The target is a DUF393 domain-containing protein from Betaproteobacteria, possibly just one domain of the full protein.

Target sequence: MSTTDTTASTVLYDGSCPLCTLEINQYKKITPDGKINWVDVSAAEFVPPMGQSKEALMQRFHVIKPNGDLVSGAAAFVHVWEQLPGWSRLASVAKFPGALDVMDFGYDKFLKIRPKIQNLFKKTPCA

The starting binder is an 86-residue helical minibinder: SPAEQAARRQARYTAAQLAYFLYLGKELDEFFEEVEAVDPDDHEERARLARERRRLFRDLRGAWFDFLTSMQTLLAMMDEADRAAQ

Co-folded model of the target and the binder:
């Protein structure tokens, strides 16, 4: 058992989602080395961990914390933000009563738009 | 304070960028309805829809990027407001 990864989180993101990829790429640019393992669940070689299905992991944003806990939705974003310069302030705002509920509401709206945008990518430029 | 006022203005701007992104999501619904209804042999209408597809993709991606960058600006302004209060 290695102790070098006890502080590393594993981010399970959908690399086929263009908006998700924009967000993840911004986070990657400011993430200190070794803090976060970025795993694209859309990759052909991806093997779902912890008894999860690939479909479930692609439906929502998930993070495996260093302690092994799996979180999703707004709580998963808050965990990532805690580790990012500047964004950690937004994670502190999430501690206000009701803040996670507001964040999950906004995330649910994003999730309704996401498949429509993915459909725009499925066709060649000539529709 | 001036720093707090600036942060509040930026927060409203950030919220407006998110609202615009969500509005474009509704425009996307209308676009897909037009695509479903188009006559496959109407090449002029299909060309118009292809241009609209490219515009919608560009605008949605841009609005999302603008929201993310405005949020990053807001977070920096909150740090400045905290320093000014010390």
């Amino acid at each position: 058992m290695s102790t070098t990864d006890t502080t590393a989180s594993t981010v399970l993101y959908d690399g086929s989602c263009p908006l998700c990829t924009l967000e993840i790429n911004q986070y990657k640019k400011i993430t200190p080395d070794g803090k976060i393992n970025w795993v694209d669940v859309s990759a052909a070689e991806f093997v779902p961990p912890m008894g999860q299905s690939k479909e479930a992991l692609m439906q929502r944003f998930h993070v495996i914390k260093p302690n092994g806990d799996l979180v999703s939705g707004a709580a998963a974003f808050v965990h990532v933000w805690e580790q990012l310069p500047g964004w950690s302030r937004l994670a502190s705002v999430a501690k206000f009563p009701g803040a996670l509920d507001v964040m999950d509401f906004g995330y649910d709206k994003f999730l309704k738009i996401r498949p429509k945008i993915q459909n725009l990518f499925k066709k060649t430029p000539c529709a | 304070s001036p720093a707090e006022q600036a942060a509040r203005r930026q927060a409203r701007y950030t919220a407006a960028q998110l609202a615009y992104f969500l509005y474009l999501g509704k425009e996307l619904d209308e676009f897909f309805e037009e695509v479903e209804a188009v006559d496959p042999d109407d090449h002029e209408e299909r060309a118009r829809l292809a241009r609209e597809r490219r515009r919608l993709f560009r605008d949605l991606r841009g609005a999302w990027f603008d929201f993310l960058t405005s949020m990053q600006t807001l977070l920096a302004m909150m740090d400045e407001a905290d320093r000014a209060a010390q």

The site is mostly helical and draws on three stretches of the target: P18 to I30, G86 to L90, and I113 to F121 with the loop that follows. The changes in binding described here, like the structures behind them, are computational predictions rather than experimental observations. Each mutant is built from and compared with the incumbent, meaning the best design so far, and every mutation is in the binder.

## Mutant 1: F57Q

F57 sits in binder helix 2. The starting design cannot be placed reliably on the target, so its contacts are unknown.

The mutant is predicted to bind far better and becomes the incumbent. Q57 lies against target L120 and F121 and hydrogen-bonds to the L120 backbone. Phenylalanine's side chain cannot form that bond, which may be one way glutamine helps settle the binder.

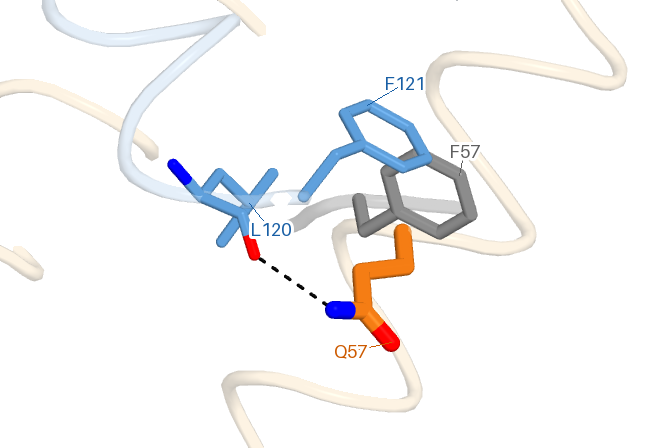
F57Q beside target L120 and F121, with the old side chain in gray, the new one in orange and target residues in blue. In every panel, a dashed line is a polar contact in that particular model; a bond that most other predictions lack is treated as absent in the text.

## Mutant 2: R61F

R61, a turn further along helix 2, rests against target L22 and F121.

Predicted affinity is about the same, and the incumbent stays. F61 keeps the contact with L22 but loses F121. Arginine's charge appears dispensable beside these hydrophobic residues, though a ring offers no evident advantage.

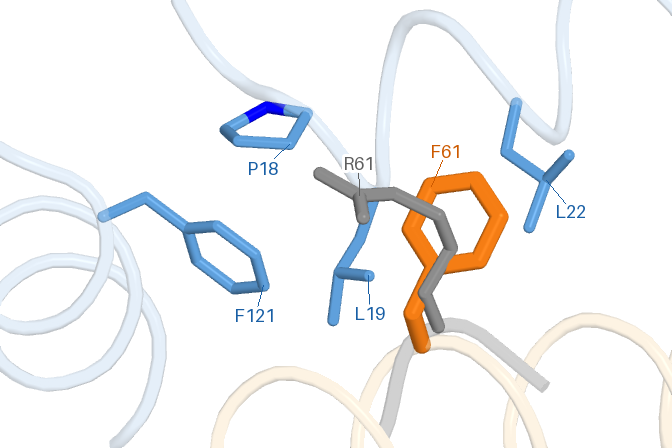
R61F with target P18, L19, L22 and F121.

## Mutant 3: L28R+L60G+M78L

L28 in helix 1 contacts target K116, I117 and L120. In helix 2, L60 grazes target L19 and L120, while M78 lies against target R89 and makes a backbone hydrogen bond to it.

This mutant ranks far lower, with no dependable binding mode. Arginine could repel target K116, and glycine tends to destabilize helices, but the effects of the three mutations cannot be separated.

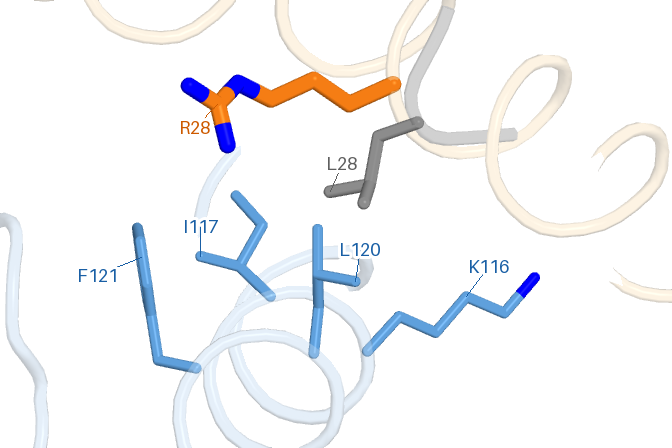
L28R with target K116, I117, L120 and F121.

## Mutant 4: D29A+F65Q+Q72M

D29 in helix 1 forms a salt bridge with target K116. In helix 2, F65 brushes target L22, and Q72 contacts target I30 and W87, hydrogen-bonding to the latter.

Predicted affinity is far lower. A29 hardly reaches K116, Q65 remains marginal at L22, and M72 meets target Q26 and W87 without the hydrogen bond. Binder F31 also loses target L120. Removing polar interactions from both helices is a plausible cause.

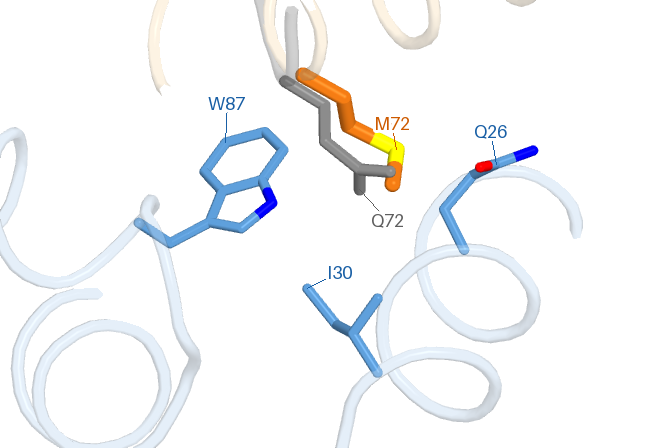
Q72M with target Q26, I30 and W87.

## Mutant 5: R61A+D79L

R61 leans on target L22 and F121, and D79, late in helix 2, forms a salt bridge with target R89.

The pair is predicted to bind worse. A61 only skims L22 and F121, and L79 makes faint contact with target G86 and R89. Binder F21 gains target I117, but binder Q72 and L75 lose target W87 and R89, respectively. The cost could come from thinner packing at 61, the missing salt bridge, or both.

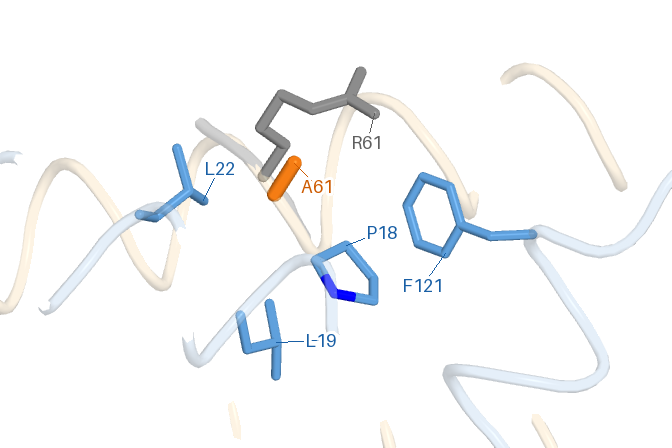
R61A with target P18, L19, L22 and F121.

## Mutant 6: F21V+W64V+Q72L

F21 in helix 1 touches target L19. W64 in helix 2 covers target L19 and L22 and hydrogen-bonds to the L19 backbone. Q72 contacts target I30 and bonds to W87.

The mutant ranks far below the incumbent and cannot be placed with confidence. Valines probably leave gaps where the aromatic rings were, and neither V64 nor L72 can form a side-chain hydrogen bond.

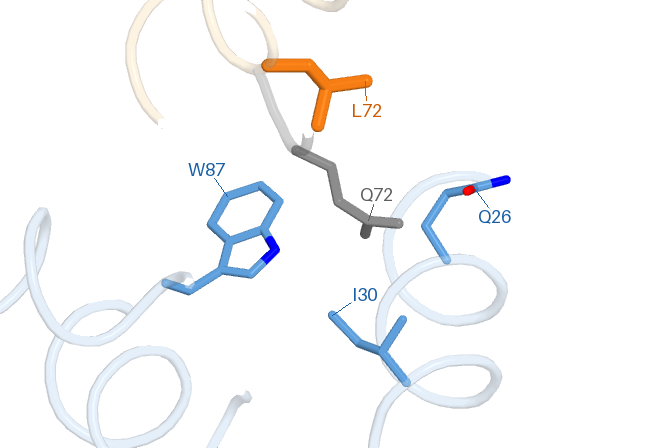
Q72L with target Q26, I30 and W87.

## Mutant 7: Q57G+Q72L

Both helix 2 glutamines combine packing with a hydrogen bond, Q57 to the backbone of target L120 and Q72 to target W87.

Predicted binding is far worse, and no reliable complex emerges. Neither replacement can supply those side-chain bonds, and glycine may loosen the helix. Q72L is suspect because it also appears in mutant 6, but neither case isolates it.

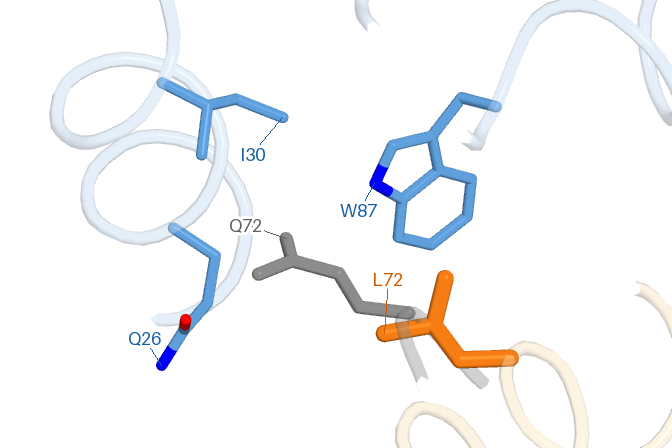
Q72L shown against target Q26, I30 and W87.

## Mutant 8: L28Q+L75T

L28 meets target K116, I117 and L120, while L75 in helix 2 nestles among target G86, W87, R89 and L90.

Predicted affinity is far lower, and the binder's position is uncertain. Polar replacements likely weaken hydrophobic packing at two separate patches, and threonine is also a poorer helix former than leucine.

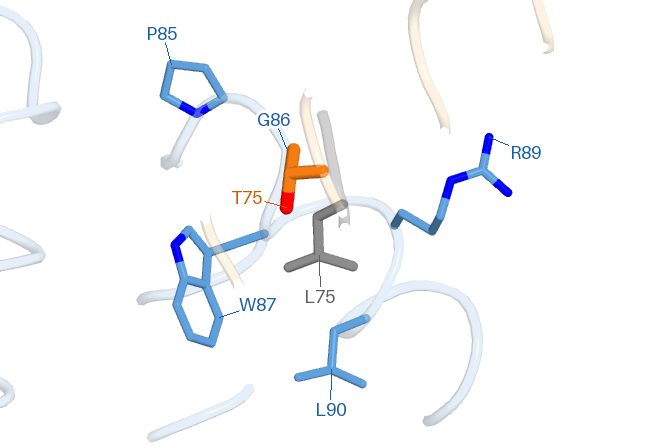
L75T, overlaid on the incumbent's pose, with target P85, G86, W87, R89 and L90.

## Mutant 9: F31S+F32L+L60I

In helix 1, F31 contacts target L120, and F32 spans target K116, N119 and L120. L60 lightly touches target L19 and L120.

This combination ranks lower. S31 has no persistent target contact, L32 retains only K116, and I60 just grazes target L19, I117 and L120. Losing the aromatic cover over L120 seems the likeliest explanation.

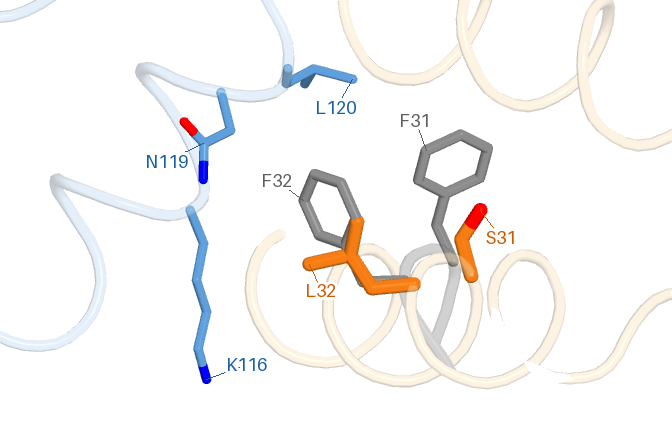
F32L and F31S with target K116, N119 and L120.

## Mutant 10: F32E+D82Q

F32 lies across target K116, N119 and L120. D82, near the end of helix 2, makes a salt bridge with target R89.

The mutant is predicted to bind far worse, with no trustworthy pose to inspect. Glutamate could in principle pair with K116, but it is probably a poor substitute for a ring beside L120. Meanwhile, D82Q removes a charged partner of R89.

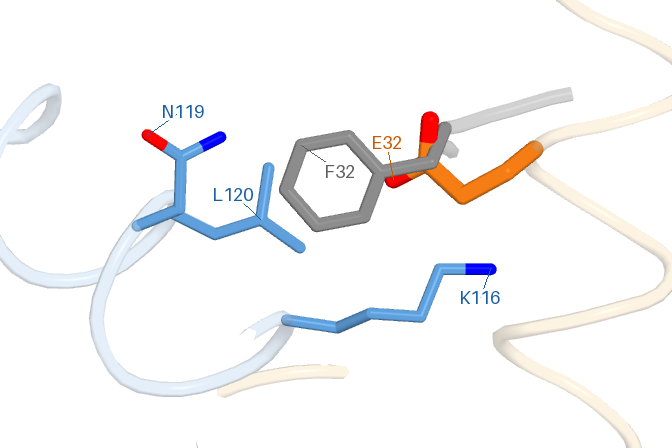
F32E with target K116, N119 and L120.

## Mutant 11: M71F

M71 in helix 2 rests on target W87.

Predicted affinity is lower. F71 keeps W87 and also reaches target L90, so the contacts do not explain the drop. Flexible methionine may simply fit this spot more easily than a rigid ring.

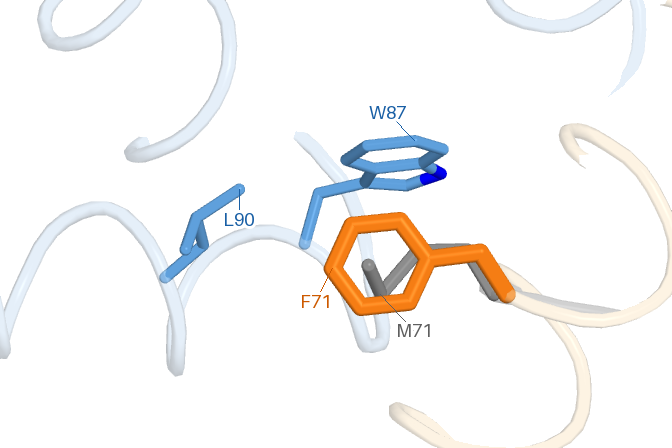
M71F with target W87 and L90.

## Mutant 12: Q57W

Q57 touches target L120 and F121 and bonds to the L120 backbone.

The mutant ranks about level with the incumbent, which is retained. W57 gives up the hydrogen bond and contacts target P18, L19, I117 and F121. Binder F21 gains target F110 and I113, and binder L60 picks up target I117 as binder L28 loses it. Binder R53 loses its bonds to the target backbone at N119 and K122.

Added packing seems to offset the lost hydrogen bonds. Position 57 can therefore hold an aromatic residue, and why the original phenylalanine fares so poorly remains unclear.

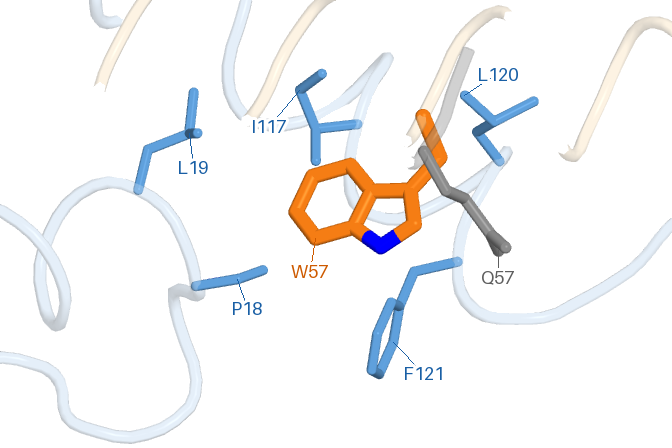
Q57W with target P18, L19, I117, L120 and F121.

## Mutant 13: D29E+Q57R+L75F

D29 pairs with target K116, Q57 bonds to the backbone of target L120, and L75 contacts target G86, W87, R89 and L90.

This mutant is predicted to bind better, and all three mutations carry forward. E29 keeps the salt bridge and reaches target I113. R57 hydrogen-bonds to the target backbone at both L120 and K122, while F75 retains G86, W87 and R89. Binder L28 gains target I113 and binder L60 gains target I117. In exchange, binder F31 loses L120, and binder R53 loses its bonds to the L120 and K122 backbone.

The longer side chains at 29 and 57 may reach their partners more comfortably, but no single mutation can take the credit.

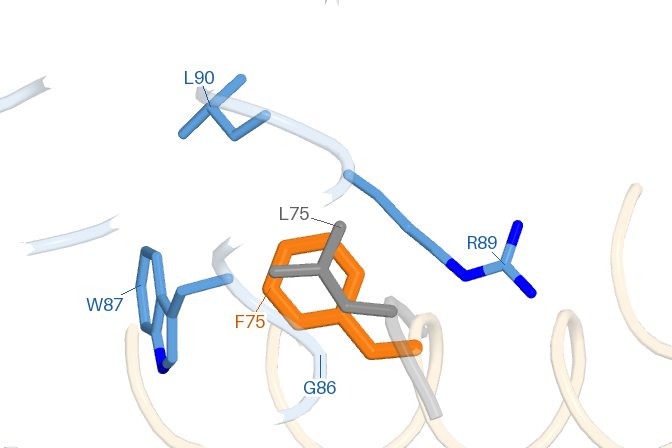
L75F with target G86, W87, R89 and L90.

## Mutant 14: L28V+R57Q

L28 now contacts target I113, K116, I117 and L120, and R57 bonds to the target backbone at L120 and K122.

Predicted affinity is essentially unchanged, so the incumbent holds. V28 touches only K116, Q57 loses the K122 bond, and binder E29 loses its salt bridge. Other binder residues appear to compensate: F31 returns to L120, R53 regains its bond to the L120 backbone, and L60 meets target F121.

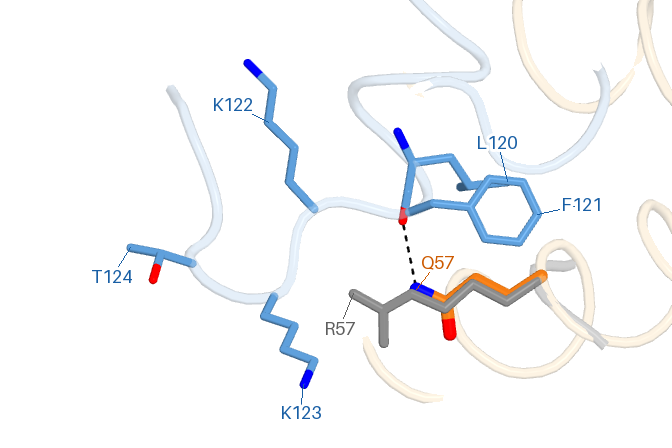
R57Q with target L120, F121, K122, K123 and T124.

## Mutant 15: R57Y+L68N

R57 engages target L120, F121 and K122. L68, in the middle of the helix 2 binding face, lies against target L22, E23 and Q26.

The mutant ranks far lower and has no well-defined placement. Asparagine likely sacrifices central hydrophobic packing. Tyrosine might share phenylalanine's difficulty at 57, although the tolerance for tryptophan argues against bulk alone as the cause.

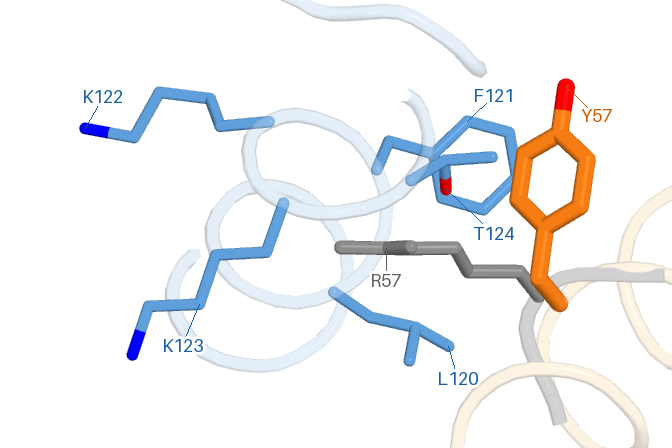
R57Y with target L120, F121, K122, K123 and T124.

## Mutant 16: L28V+R61L

L28 sits against target I113, K116, I117 and L120, and R61 against target L22 and F121.

Predicted affinity is higher, making this the incumbent. L61 keeps L22 and F121 and adds target P18, while binder F65 gains target Q26. As in mutant 14, V28 touches only K116, binder E29 loses its salt bridge, and binder F31 and R53 re-engage L120.

Leucine plausibly suits this nonpolar patch better than charged arginine or flat phenylalanine. That is an inference, since neither mutation appears alone.

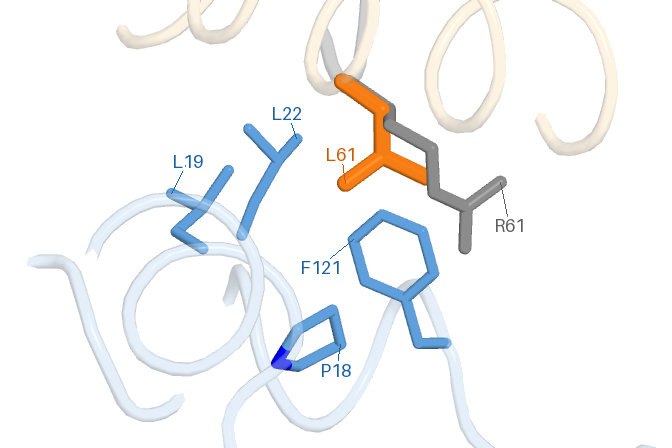
R61L with target P18, L19, L22 and F121.

## Mutant 17: R46N+F75V+M78D

All three positions are in helix 2. R46 brushes target A127, F75 covers target G86, W87 and R89, and M78 meets R89 through packing and a backbone hydrogen bond.

The mutant is predicted to bind far worse. N46 has no lasting target contact, V75 loses R89, and D78 scarcely reaches it despite the complementary charge. Binder L60, F65 and L68 also lose target L19, Q26 and W87, respectively. This suggests that R89 needs nonpolar packing along its side chain as well as nearby negative charge.

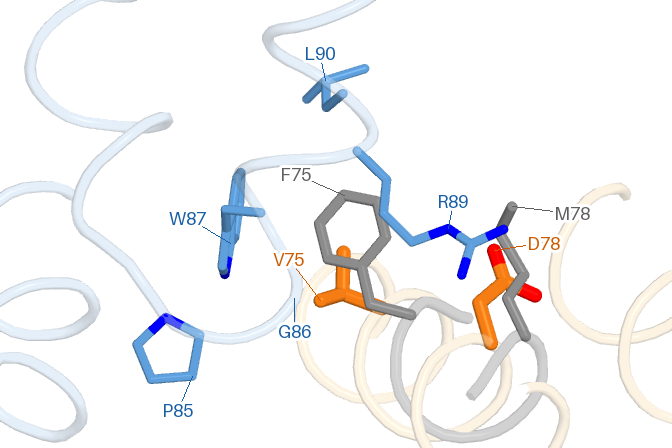
F75V and M78D with target P85, G86, W87, R89 and L90.

## What the target wants

The best design overall is mutant 16. It differs from the start by L28V+D29E+F57R+R61L+L75F and is predicted to bind far better, with a confidently modelled interface.

Final sequence: SPAEQAARRQARYTAAQLAYFLYLGKEVEEFFEEVEAVDPDDHEERARLARERRRLRRDLLGAWFDFLTSMQTLFAMMDEADRAAQ

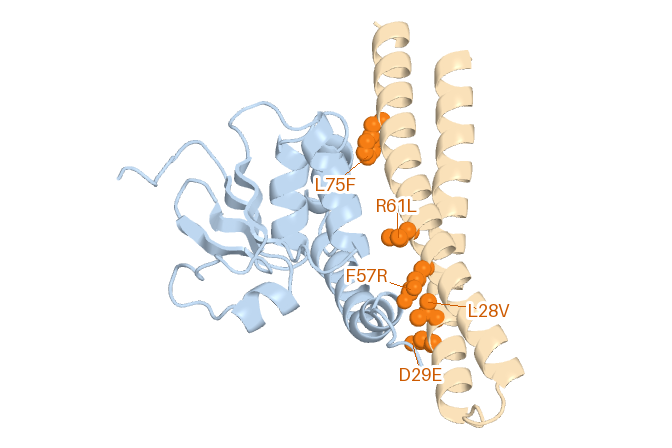
The final complex, with the target in pale blue, the binder in pale orange and the side chains that differ from the start as orange spheres.

The predictions favor a hydrophobic binder face over target P18, L19 and L22, supplied by F21, L60, L61, W64, F65 and L68, with W64 also bonding to the target backbone. Around target L120, they favor aromatic rings at binder 31 and 32 and long hydrogen-bond donors at 53 and 57. Arginine or glutamine serves at 57, with tryptophan an apparent alternative through packing. Binder 28 accepts leucine or valine, and 29 stays acidic, although its salt bridge is absent from the final model.

At target W87 and R89, the favored binder residues are methionine at 71 and 78, glutamine at 72, leucine or phenylalanine at 75, and aspartates at 79 and 82 to pair with R89.

The clearest things to avoid are phenylalanine at 57 or 71, each isolated by a single substitution. On the less direct evidence of combined mutations, the predictions also disfavor glycine in helix 2, small or polar replacements for the large interface hydrophobes, nonpolar residues at 72, and removal of the acidic partners of target R89.